# Fitting a minibinder to toxin Doc

On the toxin Doc from Myxococcia, the site in question mixes greasy leucine, isoleucine and valine side chains with acidic aspartates and glutamates. A binder has to cover the former without burying the latter unpartnered, since stripping water from a charge is costly.

The target sequence is: MSDPLFLDVDDVLLIHEEQLATYGGAAGIRDIGLLESAVAMPRASAGGELAHEDLFAMAAAYAFHIAQNQPFVDGNKRTGLLAAIVFLDLNGISISDPAGGLYDAMIAVAERRLDKAALATQFRHLAAGFGGA

The starting design, a 73-residue minibinder, is: MSQKQKIIINIFEIFVRQFGNNELDPNIFFFYYRVFRDNGMDDFAKKFSFYFRPLIKKKFSYDDDDDFFLYLP

Folding the sequences together gives this model.
């Protein structure tokens, strides 16, 4: 696998601003350190190797850690999910969610009922040709 | 094109795919226009404004002198 193109903090801030413009909600960063921590997780490494096994695990790390860390006043779930989708698209993977399952998944993540690995599995299923192009 | 510019285009394409042209209200229009201009995407911003400004004027009944358009080239 070639080296992934990762989102930085400024990219996620832009995604958050877009989500507020589109869906509304209160502006503001509740804790910039929590945002920085969440954005760093997809490229986390141990022993010189990336901790996340593939692009879907990395995408799930964006969605999971942004939603769990709640760095924004509002829109943490929406921002986390769009960050994951943008990351996958940046790296050549388009996913489609016609059944709306990712909305329910992000609620489950926020309620601590769905873990990062399960979210990654859901992204893999949506990309595996069952969802189309 | 820079990685940031690719991300901006990707975000806009996802928005259009999800909502179509009919969900582009003045607030969302100004967000995207500002983002394009601030990131060195002036040609894209001009094409975006040319295409969408008439649609917003018609849908929301603005004229050329309304405050909405004071901040556009």
């Amino acid at each position: 696998m070639s080296d992934p193109l990762f989102l930085d903090v400024d990219d996620v801030l832009l995604i958050h601003e877009e989500q507020l413009a589109t869906y509304g909600g209160a502006a503001g960063i509740r804790d910039i350190g929590l945002l920085e921590s969440a954005v760093a997780m997809p490229r986390a490494s141990a022993g010189g190797e990336l901790a996340h096994e593939d692009l879907f695990a990395m995408a799930a790390a964006y969605a999971f850690h942004i939603a769990q860390n709640q760095p924004f006043v509002d829109g943490n779930k929406r921002t986390g999910l769009l960050a994951a989708i943008v990351f996958l698209d940046l790296n050549g993977i388009s996913i489609s969610d016609p059944a709306g399952g990712l909305y329910d998944a992000m609620i489950a993540v926020a309620e601590r009922r769905l873990d990062k690995a399960a979210l990654a599995t859901q992204f893999r299923h949506l990309a595996a040709g069952f969802g189309g192009a | 094109m820079s990685q940031k510019q690719k991300i901006i285009i990707n975000i806009f394409e996802i928005f259009v795919r999800q909502f179509g042209n009919n969900e582009l209200d003045p607030n969302i229009f100004f967000f995207y226009y500002r983002v394009f201009r601030d990131n060195g995407m002036d040609d894209f911003a001009k094409k975006f404004s040319f295409y969408f400004r008439p649609l917003i004027k018609k849908k929301f009944s603005y004229d050329d002198d309304d405050d909405f358009f004071l901040y556009l080239p």

All structures and effects on binding described here come from prediction, not laboratory measurement. The binder meets the target through its first two helices. Each candidate carries one or more binder mutations and is compared with the baseline, the best design up to that point.

## The two contact helices

The first candidate combines I11->L in helix 1 with I28->A in helix 2. I11 rests on target L14, I15 and E18, and I28 on target T22. According to the prediction, the pair makes the binder better at holding the target, and it becomes the baseline. L11 keeps those neighbours and adds target L82 and V86, while A28 forms a backbone hydrogen bond with target A21. Leucine may reach further into the greasy patch and alanine may allow a closer approach, but their shares cannot be separated.

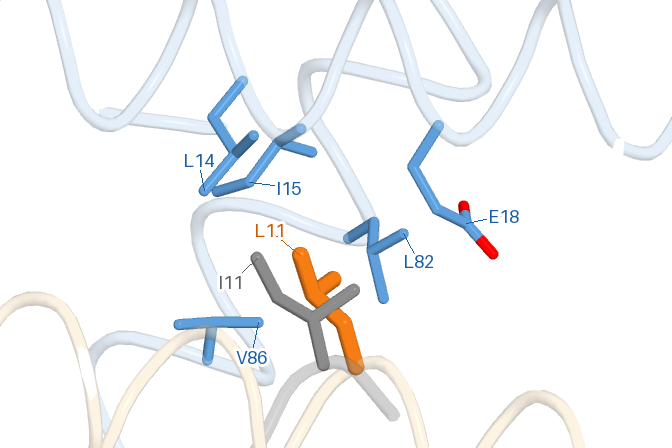
I11->L is shown among target L14, I15, E18, L82 and V86, with the old side chain gray, the new one orange and target residues blue. Only one of the repeated predictions is pictured each time, with dashes for its possible hydrogen bonds; the text follows the consensus of the predictions, so the two can differ.

Next come K4->R, F19->V and K57->G. K4 forms a salt bridge with target D11; F19 and K57 have no steady target contact in this baseline. The predicted verdict is stabilizing, and all three are carried forward. R4 keeps the salt bridge, hydrogen bonds to the backbone of target D10 and lies against target L14, although binder A28 loses its backbone bond. Arginine's broad charged tip is a plausible source of the gain, but the other two mutations, still without steady contacts, may contribute.

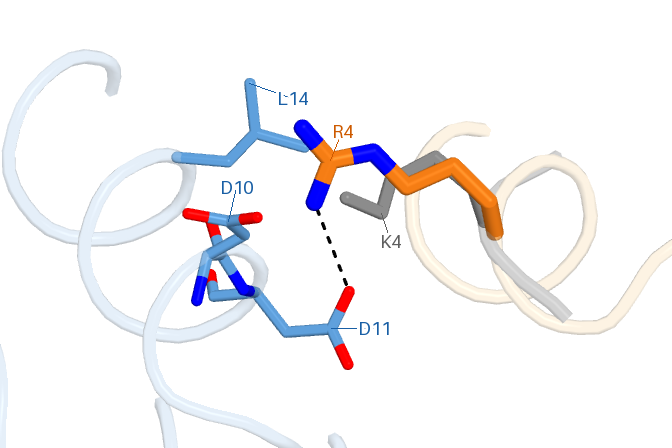
K4->R is shown beside target D10, D11 and L14.

## Helix 1 and the approach to helix 2

Q3->M and R4->M alter the start of helix 1, where Q3 hydrogen bonds to the backbone of target F6 and touches target L90, and R4 pairs with target D11. Swap in both and the binder is predicted to end up much weaker. M3 touches only target L5, and M4 merely leans on D11. Methionine can replace neither the hydrogen bonds nor the charge pair, which probably explains the drop.

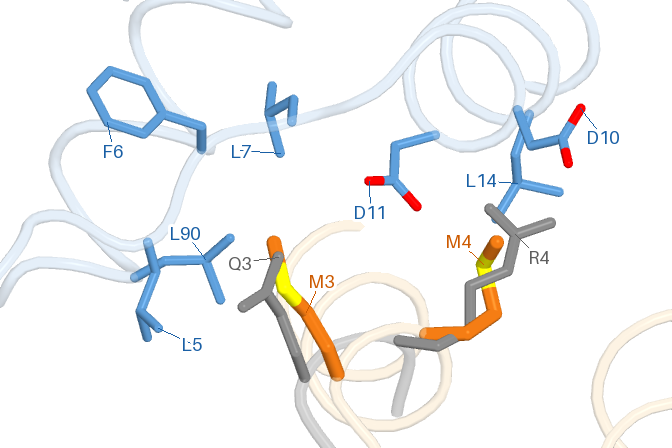
Q3->M and R4->M are shown with target L5, F6, L7, D10, D11, L14 and L90.

F15->K replaces a ring in helix 1 that sits against target T22. The computed outcome is a greatly destabilized complex. K15 only grazes target E18 and Y23, and binder E13 now lies near the like charge of target D89. Lysine seems to give up the ring's packing without gaining a firm salt bridge.

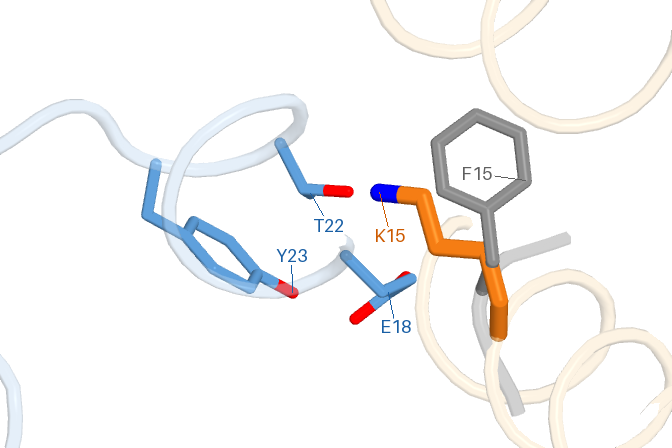
F15->K is shown near target E18, T22 and Y23.

The next candidate pairs R4->Y with A28->G. R4 engages target D10, D11 and L14, while A28 brushes target A21 and T22. The prediction places it far below the baseline. Y4 lies against D10 and L14 but makes no salt bridge, G28 remains in marginal contact, and the binder shifts. The missing charge is a likely cause, though flexible glycine could also loosen helix 2.

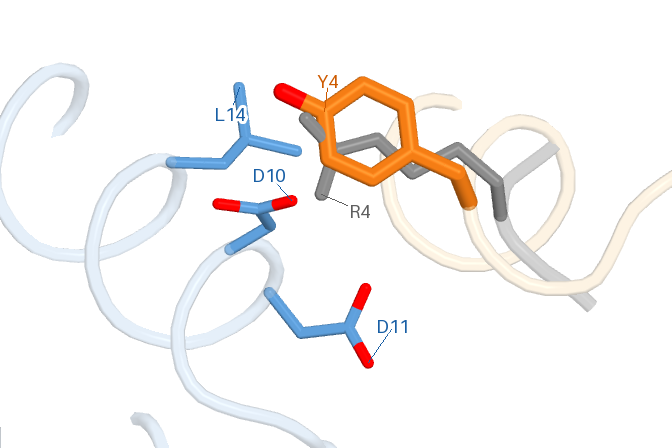
R4->Y is shown beside target D10, D11 and L14.

I7->M, D25->A and A28->K arrive together. I7, in helix 1, nestles against target L7, D11 and V86; loop residue D25 skims target A21, and A28 skims A21 and T22. According to the prediction, the trio makes the binder far worse at holding the target. K28 gains a salt bridge with target E18 and a hydrogen bond to T22, M7 trades L7 for target I15, and A25 grazes T22. However, the binder moves, parting its L11 from target L14 and its F15 from T22. The new polar bonds apparently cannot pay for the disturbed packing.

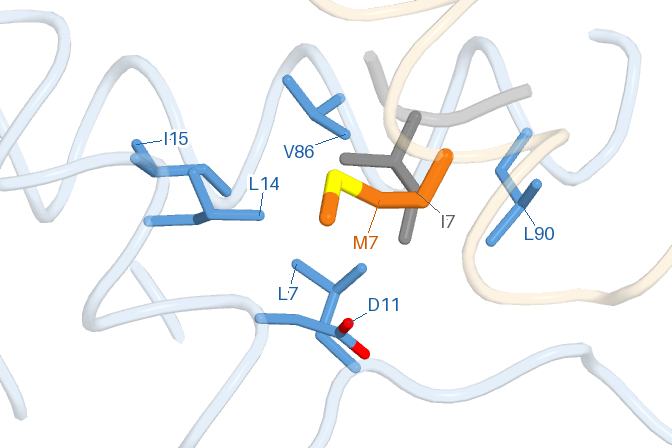
I7->M is shown among target L7, D11, L14, I15, V86 and L90.

## The loops and the region around target E18

Y62->D changes a loop residue with no steady target contact. The predicted verdict is roughly neutral, so the baseline stays. D62 makes no steady contact either, which presumably explains why so different a side chain matters so little.

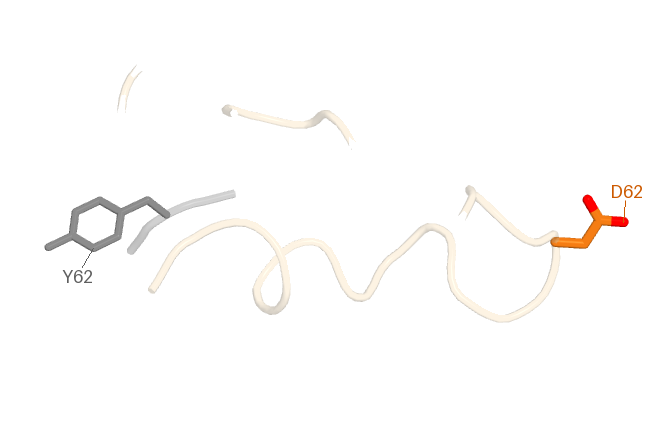
Y62->D is shown with the old binder overlaid on the new pose and no target residue near enough to draw.

N10->S and F31->N affect one helix each. N10 touches target D89, while F31 spreads across target L14, E17, E18 and A21. With these swapped in, the binder is expected to be weaker. S10 hydrogen bonds to D89 and N31 to E18, but position 31 lets go of L14 and E17, the binder shifts, and its R4 loses target D11. Removing the broad ring may cost more than the hydrogen bonds return, though neither mutation is tested alone.

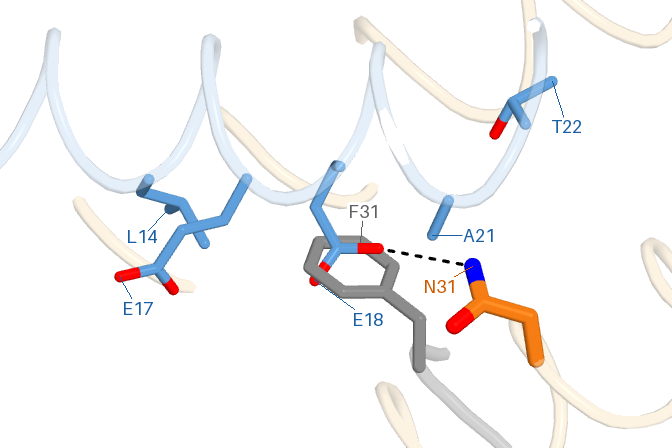
F31->N is shown with target L14, E17, E18, A21 and T22.

F15->R revisits the ring that rests on target T22. In the model, this destabilizes the complex. R15 does form a salt bridge with target E18, lies against T22 and hydrogen bonds to target Y23. Those contacts may explain why it loses less than lysine, yet both results suggest that this spot prefers a nonpolar ring to a charge that must shed water.

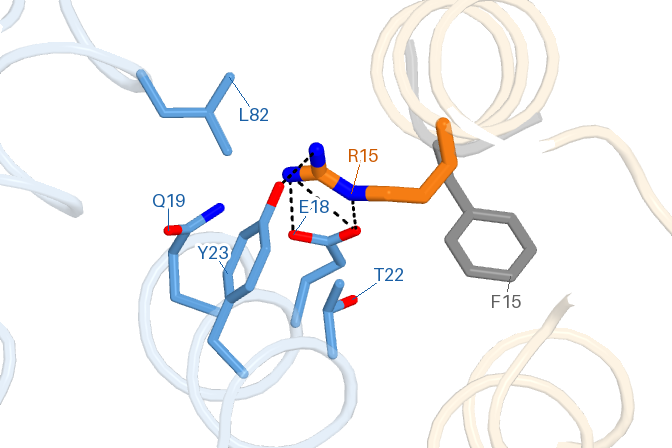
F15->R is shown with target E18, Q19, T22, Y23 and L82.

D25->P alters the loop before helix 2, where the aspartate only skims target A21. The prediction puts this candidate above the baseline, which it replaces. P25 itself just brushes target A21 and T22, but nearby binder A28 regains its backbone hydrogen bond with A21 and settles on T22. Proline probably stiffens the loop in a helpful shape, and removing a negative charge near an acidic surface may also help.

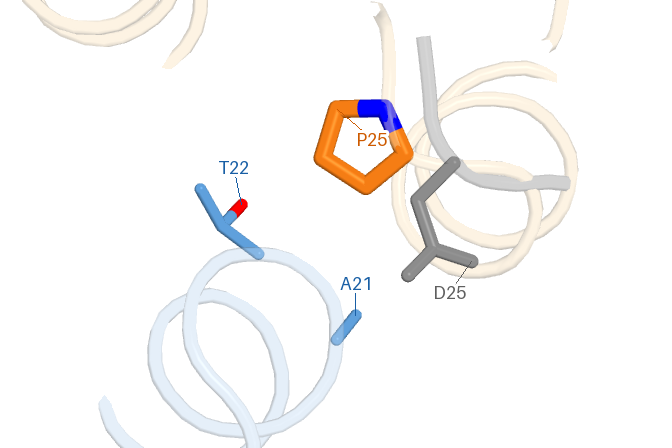
D25->P is shown near target A21 and T22.

## The start of helix 1 and a distant loop

Q3->H, R4->P and K6->L change three neighbours. Q3 bonds to the backbone of target F6, R4 to target D10 and D11, and K6 leans on target L90. The prediction is that they leave the binder far worse at holding the target. H3 hydrogen bonds to D11, but P4 has no steady contact and L6 hardly reaches L90. The binder shifts, and its I7 leaves target L7 and V86. Proline removes the charge pair and may distort the helix, although all three mutations could contribute.

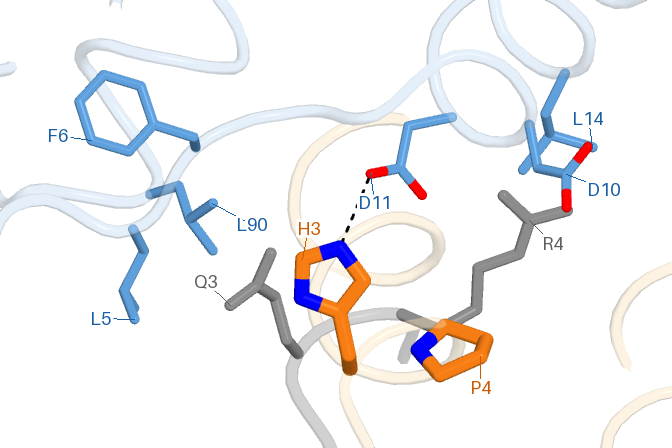
Q3->H and R4->P are shown with target L5, F6, D10, D11, L14 and L90.

Y71->T lies in a loop near the binder's end, without steady target contact. The computed verdict is about neutral, and the mutation is not kept. T71 likewise stays out of the interface, so the target probably has little preference here.

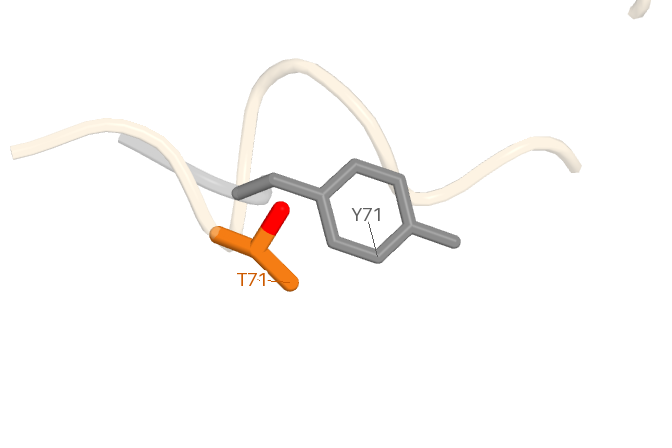
Y71->T is shown with no target residue close enough to draw.

I7->V trims one carbon from a side chain touching target L7, D11, V86 and L90. Make this swap and the predicted binding is weaker. V7 no longer reaches V86, binder N10 loses its hydrogen bond to target D89, and binder R4 rearranges, gaining target D8 but releasing target L14. Isoleucine appears to fill this space better than its shorter relative.

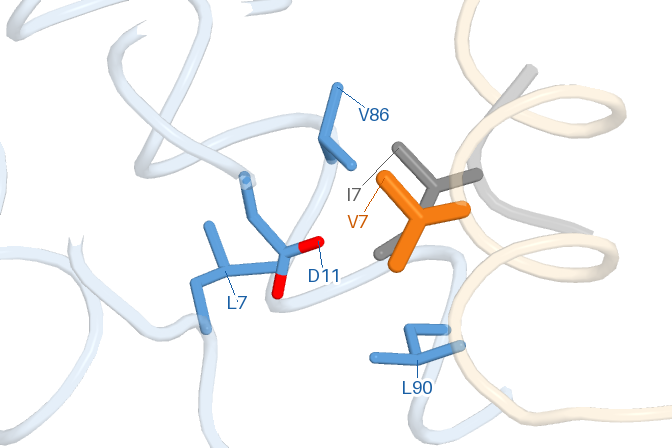
I7->V is shown among target L7, D11, V86 and L90.

## Around target E18, D11 and L14

Y32->N replaces a helix 2 tyrosine that both lies against target E18 and hydrogen bonds to it. The modelled outcome is a strongly destabilized complex. N32 touches only target A21, the binder shifts, and its R4 loses the salt bridge to target D11. Asparagine is polar too, but probably too short to hold E18 from this position.

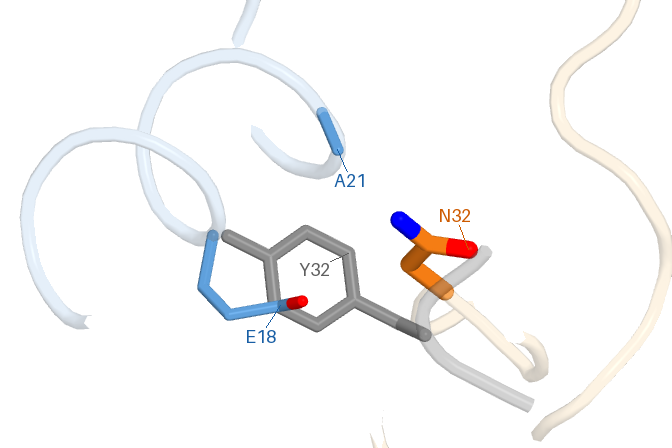
Y32->N is shown near target E18 and A21, with the old binder overlaid on the new pose.

R4->D, F15->M and Q18->A span helix 1. R4 pairs with target D11, F15 rests on target T22, and Q18 grazes target Y23. The prediction ranks this candidate far below the baseline. It yields no reliable binding arrangement, so new contacts cannot be assigned. Repulsion between D4 and the target's aspartates is a reasonable guess, as is the loss of the F15 ring.

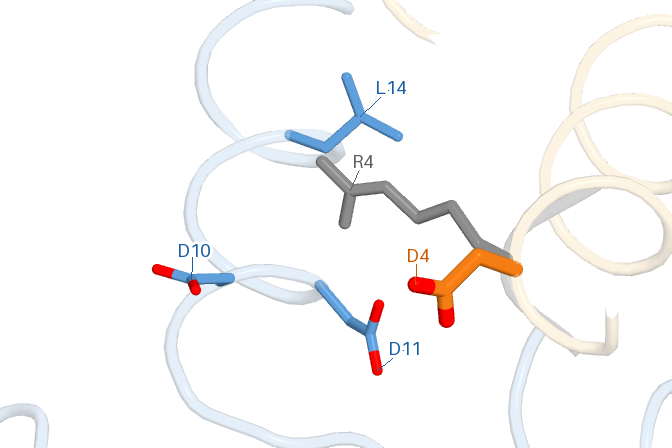
R4->D is shown beside target D10, D11 and L14, with the variant overlaid on the earlier design's pose.

I8->L and L55->E involve a helix 1 residue that lightly touches target L14 and a helix 3 residue with no steady target contact. According to the prediction, the pair greatly weakens the binder's hold. L8 sits more fully on L14 and E55 stays clear of the target, but the binder shifts, losing its R4 salt bridge to target D11 and its N10 hydrogen bond to target D89. The new contacts alone do not explain this; leucine may nudge helix 1, or glutamate may unsettle the binder's fold.

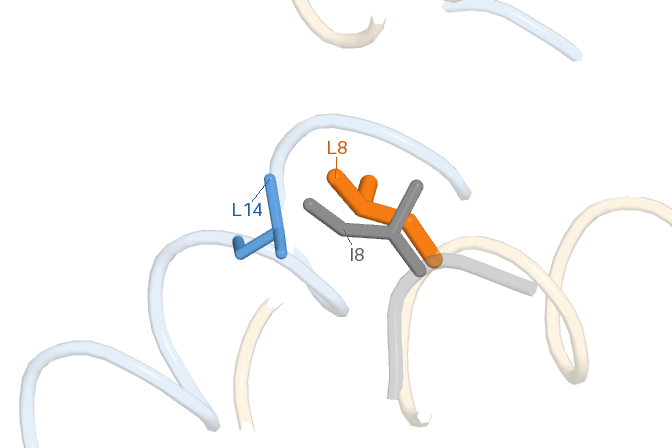
I8->L is shown beside target L14.

## The whole interface

The best design carries K4->R, I11->L, F19->V, D25->P, I28->A and K57->G. It is predicted to bind far better than the starting design, with a confidently modelled interface.

Its sequence is: MSQRQKIIINLFEIFVRQVGNNELPPNAFFFYYRVFRDNGMDDFAKKFSFYFRPLIGKKFSYDDDDDFFLYLP

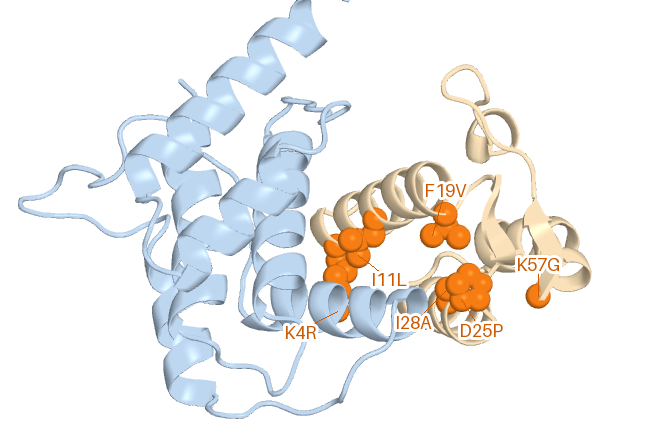
The whole final complex is shown with the target pale blue, the binder pale orange and the side chains that differ from the start as orange spheres.

The predictions favor a well-fitted nonpolar core: isoleucine at binder position 7 and leucine at 11 for the patch formed by target L7, L14, I15, L82, V86 and L90, with phenylalanine at 15 on target T22 and at 31 across target L14 to A21. Around this core they favor polar partners with enough reach, especially arginine at 4 for target D11 and tyrosine at 32 for target E18. Binder Q3, N10 and R34 add bonds to the target's F6 backbone, D89 and E17, respectively. Proline at 25 with a small alanine at 28 appears to seat helix 2 against target A21 and T22, while loop positions 62 and 71 tolerate the changes tried.

The predictions disfavor a positive charge at 15 and shorter side chains at 7 or 32. Every candidate that gives up R4 also fares much worse in the model, though always alongside other mutations. Above all, they argue against buying a new salt bridge or hydrogen bond at the expense of existing packing.